Target (Sulfurtransferase TusA family protein, bacterial): MTADIAKSTVHWDAGEMGCGELLIELKFRLQELNPGSVMELITLDPGAKQDMPAWCRLTGHKLLFADHPKYKIENRQRRNQ
Starting binder (a nanobody, the single-domain type of antibody fragment): QVQLQESGGGLVQAGGSLRLSCAASGQTSSILAMGWFRQAPGKEREFVALIFSRSGRTYYADSVQGRFTISRDNAETTVYLQMNSLKPEDTAVYYCAAYAASLTSSPRYQEYWGQGTQVTVSS

This is the structural model for those sequences.
């Protein structure tokens, strides 16, 4: 039986979480999602303006929208199964 | 800046249990999260479990959910992986990893890795 693979949109308000911790948390939150799923993220850390595009390029995730404090990231990695 | 030393690996029969330890030293106050990855022969390294230092939030790979538990001591310098209901497919070298804040990296964290400890699960 083939498993159904559902894409989802999830929301995360990271508040003032610092950008290093923010990006590590984001990595693992995305890893729990199916490929093609979207994280709608709010972060108040001003470092995200520079770091989010760079991090998405480094990891291969797709940055669909960036207008601080709001970001949308499409998970482009397979689930860690 | 951060050094990691794994211990607790060994040979165990299927259905058995094993507990891995990872001791961190150096600039341990910069550690944001610690966890475990594993690599079986001929396969890519894969994520196993992670725990965040501040929040205590944990993440597990689907393949180990419900069987493995990550925890840490009160000083947050040692993390443990309790592995229950072990299967032959859990056979791998297990690596401890730490994610530490970095002023010079982009993104602003750095990964540190241990040398690995072998876990072998026999049928």
């Amino acid at each position: 039986m083939t498993a159904d693979i559902a894409k989802s949109t999830v929301h995360w308000d990271a508040g003032e979480m610092g950008c290093g911790e923010l990006l590590i948390e984001l990595k693992f939150r995305l890893q729990e999602l199916n490929p093609g799923s979207v994280m709608e993220l709010i972060t108040l850390d001003p470092g995200a303006k520079q770091d989010m595009p760079a991090w998405c390029r480094l990891t291969g995730h797709k940055l669909l929208f960036a207008d601080h404090p709001k970001y949308k990231i499409e998970n482009r990695q397979r689930r860690n199964q | 800046q951060v050094q990691l030393q794994e211990s607790g690996g060994g040979l165990v029969q299927a259905g058995g249990s094993l507990r891995l330890s990872c001791a961190a030293s150096g600039q341990t106050s910069s550690i944001l999260a610690m966890g475990w990855f594993r690599q079986a022969p001929g396969k890519e390294r894969e994520f196993v479990a992670l725990i965040f230092s501040r929040s205590g939030r944990t993440y597990y790979a689907d393949s180990v959910q419900g069987r493995f538990t990550i925890s840490r001591d009160n000083a947050e310098t040692t993390v443990y992986l309790q592995m229950n209901s072990l299967k032959p497919e859990d056979t791998a070298v297990y690596y401890c990893a730490a994610y530490a804040a970095s002023l010079t990296s982009s993104p602003r964290y750095q990964e540190y890795w241990g040398q690995g400890t072998q876990v072998t699960v026999s049928s």

Everything here is computed, structures and outcomes alike: none of these binders has been made or tested, and every binding effect is a prediction. Residues are numbered sequentially along each chain.

## S106T

Q: Ser106 sits in the binder's third CDR loop (CDR3), with only marginal contact to the target's Asp51 and Ala54. What does the substitution S106T do?

A: The predicted effect is neutral, and the starting design remains the best design so far. Thr106 has the same slight contact with Asp51 and Ala54 as serine had. Threonine is only a little larger and still uncharged, which probably explains why so little changes.

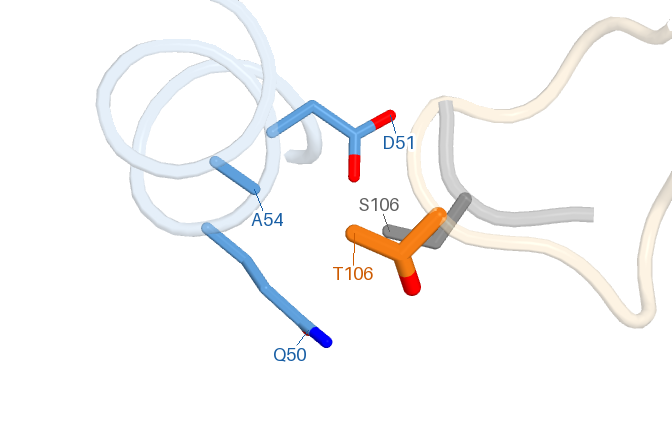
Close-up of S106T, with the old side chain in gray, the new one in orange and the target's Gln50, Asp51 and Ala54 in blue. The close-ups each come from a single predicted structure, whose polar contacts are dashed; the discussion ignores those that don't recur across predictions.

## L32S with F52I

Q: This variant carries two substitutions. Leu32, in CDR1, lies against the target's Gly20, Glu21 and Ile24; Phe52, in CDR2, covers Glu21, Ile24 and Glu25. How does the binder fare with L32S and F52I together?

A: It ranks worse in the prediction, so neither substitution is kept. Ser32 holds on to Glu21 alone, and Ile52 has only weak contact with the three residues that phenylalanine covered. Elsewhere, the binder's Tyr59 loses its contact with Glu25, and Tyr109 loses a hydrogen bond to the target's Trp55. Both new side chains are smaller, so a loss of buried surface is a likely reason, but the pair cannot be split into separate effects.

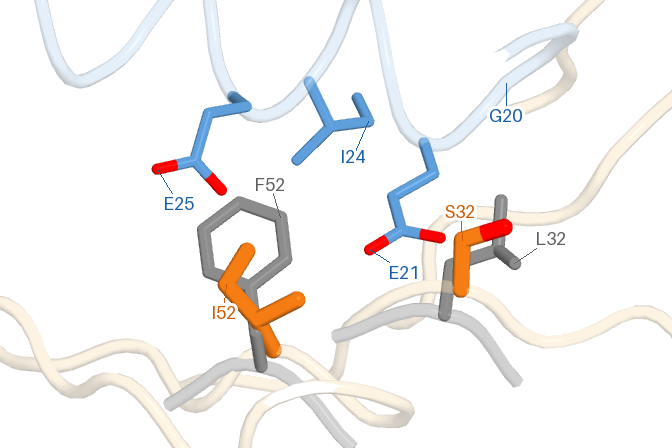
Close-up of F52I and L32S, with the target's Gly20, Glu21, Ile24 and Glu25.

## Y99K

Q: Tyr99, in CDR3, rests its ring against the target's Ile24, Lys27 and Phe28. What follows from Y99K, which puts a positive charge there?

A: The variant ranks worse than the best design so far, and tyrosine stays. Lys99 still touches Ile24 but gives up Lys27 and Phe28. The binder's Phe47 also loses Gln31, while Tyr109 loses Leu23 and its hydrogen bond to Trp55. Probably a charged, flexible chain is a poor replacement for an aromatic ring beside Ile24 and Phe28.

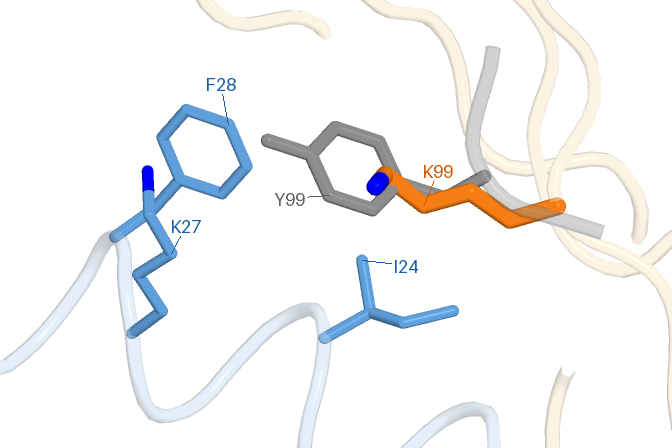
Close-up of Y99K, with the target's Ile24, Lys27 and Phe28.

## Y99T

Q: The same tyrosine can also be replaced by something small and uncharged. Where does Y99T leave the design?

A: Again the predicted effect is negative, and Tyr99 is retained. Like lysine, Thr99 reaches Ile24 but not Lys27 or Phe28. Some contacts appear elsewhere: the binder's Leu50 meets Ile24, and Pro107 meets Asp51 and Ala54. Others go, namely Phe47 with Gln31, Tyr59 with Glu32 and Tyr109 with Ile24. Since threonine carries no charge, the missing ring itself is the likelier common cause of both results at this position.

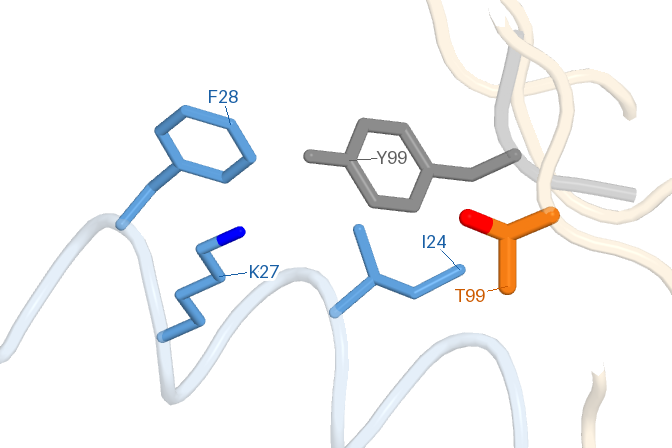
Close-up of Y99T, with the target's Ile24, Lys27 and Phe28.

## F52M with S106K

Q: Here two positions seen earlier change together. F52M swaps the CDR2 phenylalanine for a long, flexible, greasy side chain, and S106K places a positive charge near the target's Asp51. What is the result?

A: The predicted effect is positive: this variant becomes the best design so far, and both substitutions are carried forward. Met52 keeps Ile24 and Glu25 while letting go of Glu21. Lys106 forms a salt bridge, a pairing of opposite charges, with Asp51, where serine had almost nothing. The binder's Arg57 also gains a salt bridge with Glu32, and Asp62 gains contact with Asn80, including a hydrogen bond from its backbone; Phe47 loses Gln31. The new charge pairing plausibly helps, but the two substitutions were never separated, so neither can claim the gain.

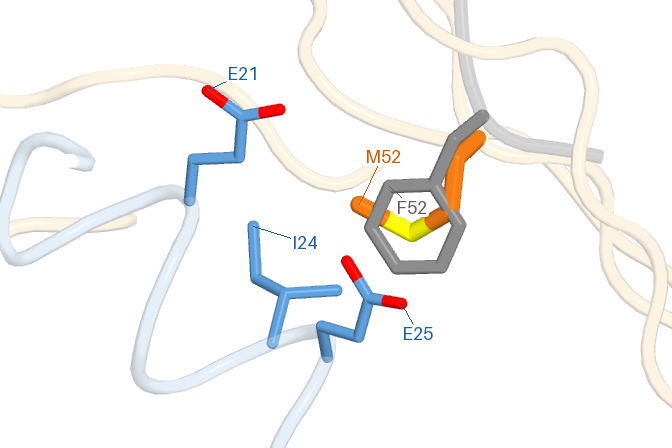
Close-up of F52M, with the target's Glu21, Ile24 and Glu25.

## Y109G

Q: In the new best design, Tyr109 of CDR3 touches the target's Gly20, Leu23, Ile24 and Trp55, and hydrogen-bonds to Trp55. What happens when Y109G removes the whole side chain?

A: The variant ranks far worse, and Tyr109 stays. The model no longer settles on a trustworthy placement for the binder, so no new contacts can be read. Glycine has no side chain to cover Leu23 and Ile24, and that loss is the probable reason.

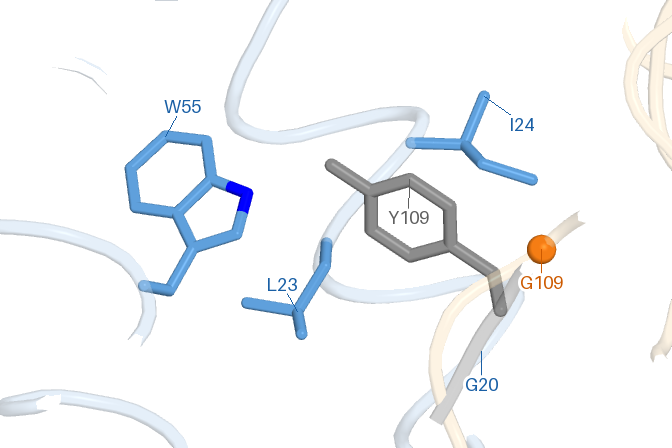
Close-up of Y109G, with the target's Gly20, Leu23, Ile24 and Trp55.

## Y59D with R108K

Q: Tyr59, in CDR2, lies along the target's Glu25, Phe28, Arg29 and Glu32, with a hydrogen bond to Glu25. Arg108, in CDR3, makes a salt bridge with Asp51. How does the design respond to Y59D and R108K at once?

A: Its predicted binding falls far behind the best design so far, and neither substitution is adopted. The model gives no reliable arrangement for the complex, so the contacts of Asp59 and Lys108 remain unknown. Asp59 would put a negative charge near Glu25 and Glu32, which are also negative, whereas R108K preserves a positive charge. That makes Y59D the more suspect of the two, though nothing here isolates it.

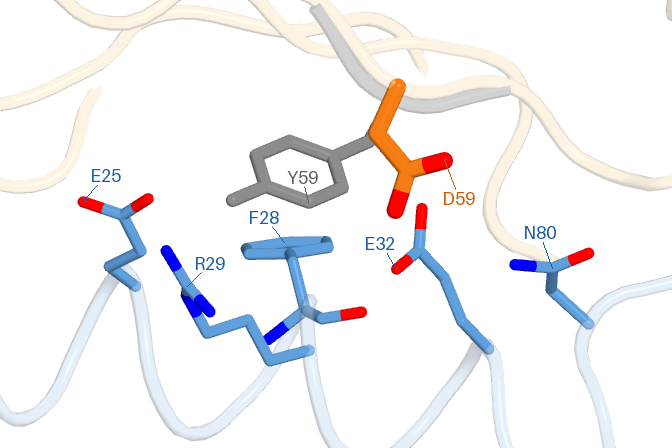
Close-up of Y59D, the variant laid onto the earlier design's pose, with the target's Glu25, Phe28, Arg29, Glu32 and Asn80.

## L50F

Q: Leu50, in CDR2, rests on the target's Phe28. Does it matter if L50F turns it into an aromatic residue?

A: Hardly, according to the prediction: the variant ranks about level, and leucine is kept. Phe50 remains on Phe28. Nearby, the binder's Met52 picks up Phe28 and Tyr99 picks up Lys27, while Tyr109 loses Gly20. Both side chains are greasy, so either can presumably serve against Phe28.

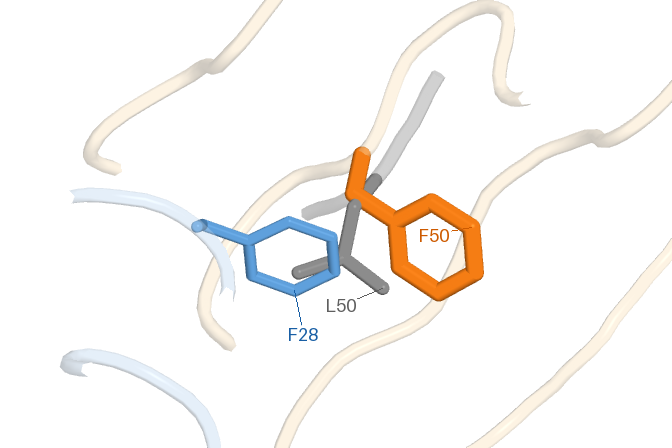
Close-up of L50F, with the target's Phe28.

## Y109F

Q: Y109F keeps the ring of Tyr109 but removes its hydroxyl group. How much does the design depend on that group?

A: Very little, it seems; the predicted effect is close to nil, and the best design so far is unchanged. Phe109 still covers the target's Leu23 and Ile24, but loses Gly20 and Trp55, including the hydrogen bond to Trp55. The binder's Arg57 also loses its salt bridge with Glu32, and Asp62 its contact with Asn80. The ring over Leu23 and Ile24 probably contributes more than the hydroxyl.

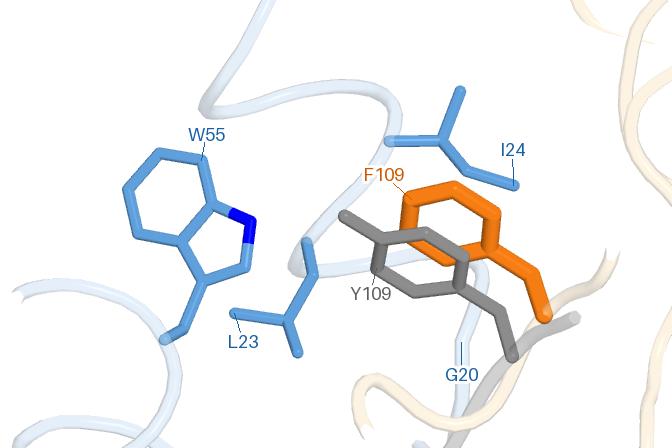
Close-up of Y109F, with the target's Gly20, Leu23, Ile24 and Trp55.

## Y99E

Q: Tyr99 now touches the target's Ile24 and Phe28. What does a negative charge do here, in the variant Y99E?

A: It ranks far worse, and tyrosine remains. No dependable pose emerges, so the contacts of Glu99 cannot be described. As with lysine and threonine, the aromatic ring is gone; glutamate also brings a charge to a spot beside two greasy residues, a likely further cost.

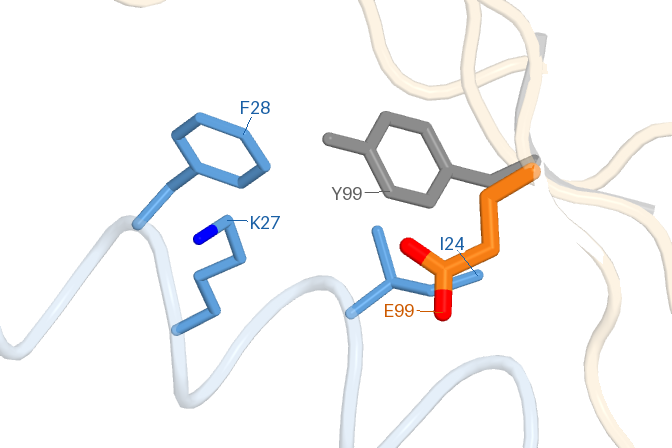
Close-up of Y99E, the variant laid onto the earlier design's pose, with the target's Ile24, Lys27 and Phe28.

## Y59F

Q: Tyr59 touches the target's Glu25, Phe28, Arg29 and Glu32, and hydrogen-bonds to Glu25. What if Y59F gives up the hydroxyl and keeps the ring?

A: The predicted effect is positive. This variant is the new best design so far, and Phe59 is carried forward. The hydrogen bond to Glu25 disappears, yet Phe59 touches the same four target residues. Away from the site, Asp62 loses its backbone hydrogen bond to Asn80, and Tyr109 loses Gly20. The count of contacts does not explain a gain; one possible reading is that a plain greasy ring suits Phe28 better than one carrying a polar group.

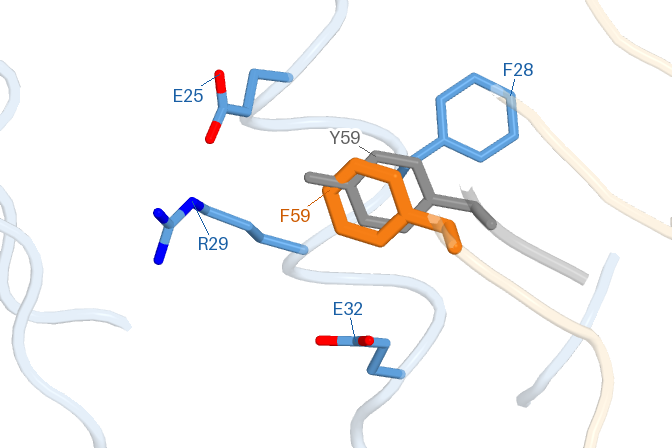
Close-up of Y59F, with the target's Glu25, Phe28, Arg29 and Glu32.

## Y109H

Q: In the current best design, Tyr109 covers the target's Leu23 and Ile24. Can the smaller, more polar ring of histidine stand in, as Y109H?

A: Not in this prediction, where the variant ranks far worse and Tyr109 stays. His109 keeps Ile24 but loses Leu23. The damage spreads along the loop: Lys106 loses its salt bridge with Asp51, and Pro107 loses Trp55 and Leu58. Histidine's polarity probably suits the greasy Leu23 and Ile24 poorly, whereas phenylalanine covered both.

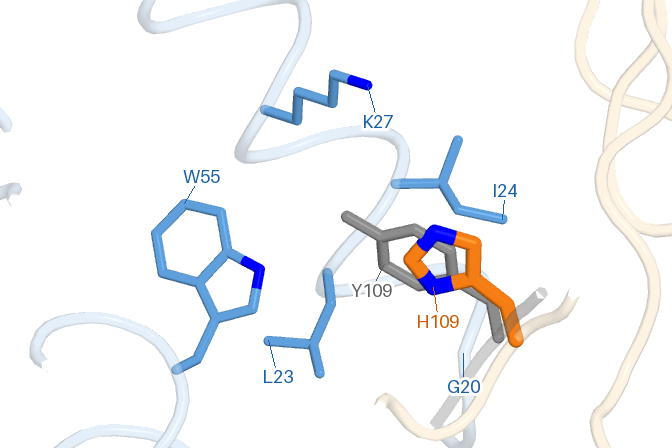
Close-up of Y109H, with the target's Gly20, Leu23, Ile24, Lys27 and Trp55.

## R54H

Q: Arg54, in CDR2, has only a faint contact with the target's Glu21. What changes with R54H?

A: The ranking stays about the same, so arginine is kept. Yet the modelled contacts do improve: His54 lies against Glu21 and hydrogen-bonds to it. Why this brings no predicted benefit is not evident from the contacts.

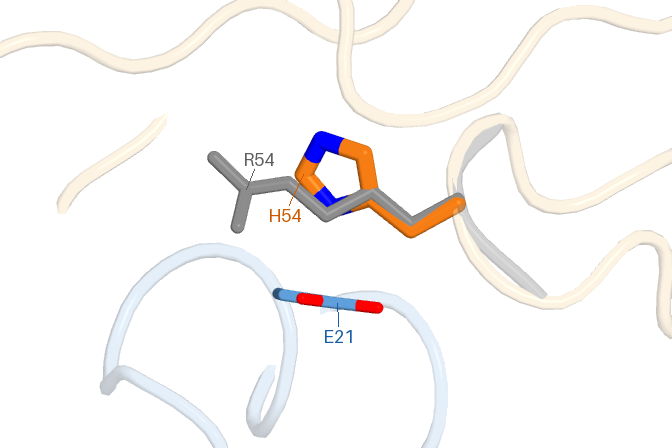
Close-up of R54H, with the target's Glu21.

## L50Y with Y99E

Q: This variant joins L50Y, at the position resting on the target's Phe28, to Y99E, at the position touching Ile24 and Phe28. How does the pair perform?

A: The predicted effect is strongly negative, and neither substitution is kept. The model offers no firm pose, so the contacts of Tyr50 and Glu99 are unknown. Y99E ranked far worse by itself in an earlier background, which makes it a sufficient explanation; whether L50Y helps or harms stays open.

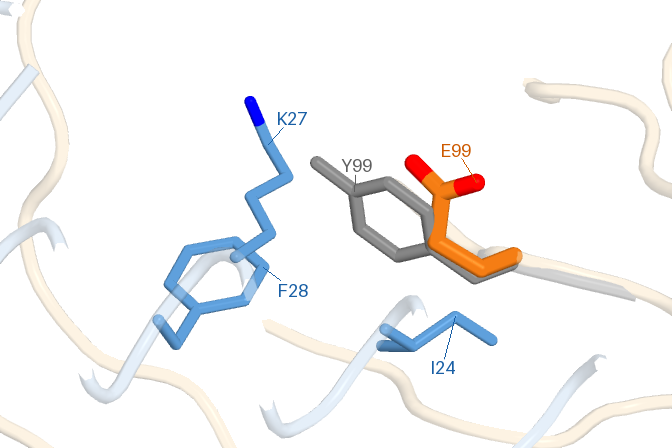
Close-up of Y99E, the variant laid onto the earlier design's pose, with the target's Ile24, Lys27 and Phe28.

## R57Y

Q: Arg57, in CDR2, forms a salt bridge with the target's Glu32, although it also lies near the like-charged Arg29. Is an uncharged aromatic residue, through R57Y, an adequate replacement?

A: The variant ranks far worse, and Arg57 remains. With no credible placement in the model, nothing can be said about what Tyr57 touches. Tyrosine cannot supply the positive charge that pairs with Glu32, and this is the likely cause.

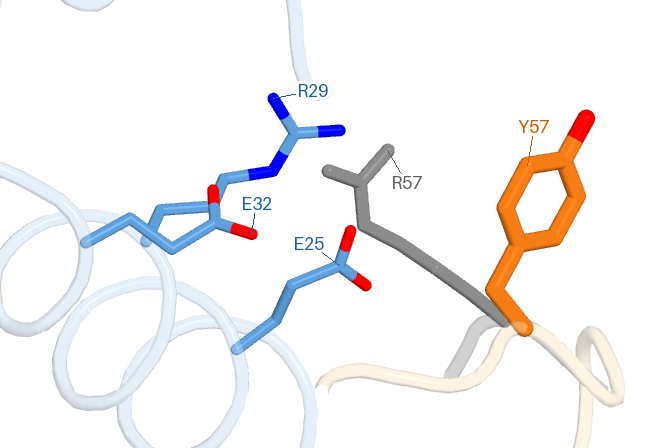
Close-up of R57Y, the variant laid onto the earlier design's pose, with the target's Glu25, Arg29 and Glu32.

## F59I with Y99F

Q: F59I replaces the ring that spans the target's Glu25, Phe28, Arg29 and Glu32 with a smaller, branched side chain. In the same variant, Y99F trims only a hydroxyl from Tyr99. What is their joint effect?

A: Together they rank far worse, and the best design so far stands. Ile59 reaches only Phe28, while Phe99 keeps both Ile24 and Phe28. The binder's Leu32 loses Glu21, Arg57 loses its salt bridge with Glu32, and Asp62 loses its own with Arg79 and ends up near the like-charged Glu32. The lost contacts point towards F59I, but Y99F was not tried alone.

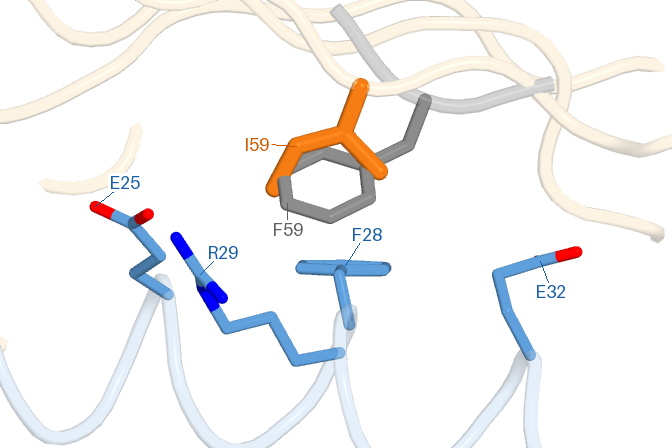
Close-up of F59I, with the target's Glu25, Phe28, Arg29 and Glu32.

## The best design overall

Q: Which design finishes on top?

A: It is the Y59F variant, which also carries F52M and S106K. It is predicted to rank far better than the starting design.

Final binder: QVQLQESGGGLVQAGGSLRLSCAASGQTSSILAMGWFRQAPGKEREFVALIMSRSGRTFYADSVQGRFTISRDNAETTVYLQMNSLKPEDTAVYYCAAYAASLTSKPRYQEYWGQGTQVTVSS

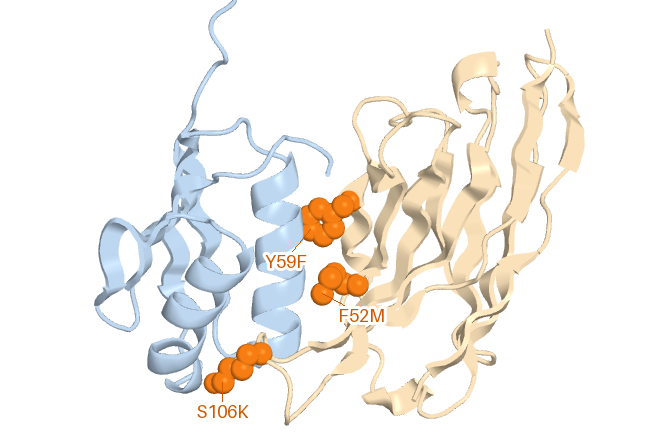
The whole final complex, with the target in pale blue, the binder in pale orange and the side chains that differ from the start as orange spheres.

## What this target wants from a binder

Q: Which positions carry the interface, and what does each need?

A: The predictions favor aromatic side chains over the greasy stretch formed by the target's Leu23, Ile24 and Phe28. At binder position 109, tyrosine and phenylalanine rank alike, while glycine and histidine rank far worse. Position 99 favors tyrosine over lysine, threonine and especially glutamate; phenylalanine there was seen only alongside F59I. Position 59 favors phenylalanine over tyrosine, and the poor results with aspartate and isoleucine fit a need for a ring, though each came with a second substitution. Position 50 accepts leucine or phenylalanine.

Around this stretch, charge matters. Arg57, facing the target's Glu32, is best left alone. Lysine at 106 pairs with Asp51 in the model, and methionine at 52 rests on Ile24 and Glu25, but their benefit is known only as a pair. Arg108 also pairs with Asp51, though its importance was never isolated. Position 54 appears tolerant.

Q: What is best avoided?

A: The predictions speak against removing the rings at 99 and 109, and against glutamate at 99. Aspartate at 59, close to Glu25 and Glu32, looks unwise too, with the doubt that its variant also changed Arg108. Nor does an added contact guarantee a gain: R54H acquires a hydrogen bond and ranks no better, while Y59F loses one and ranks better.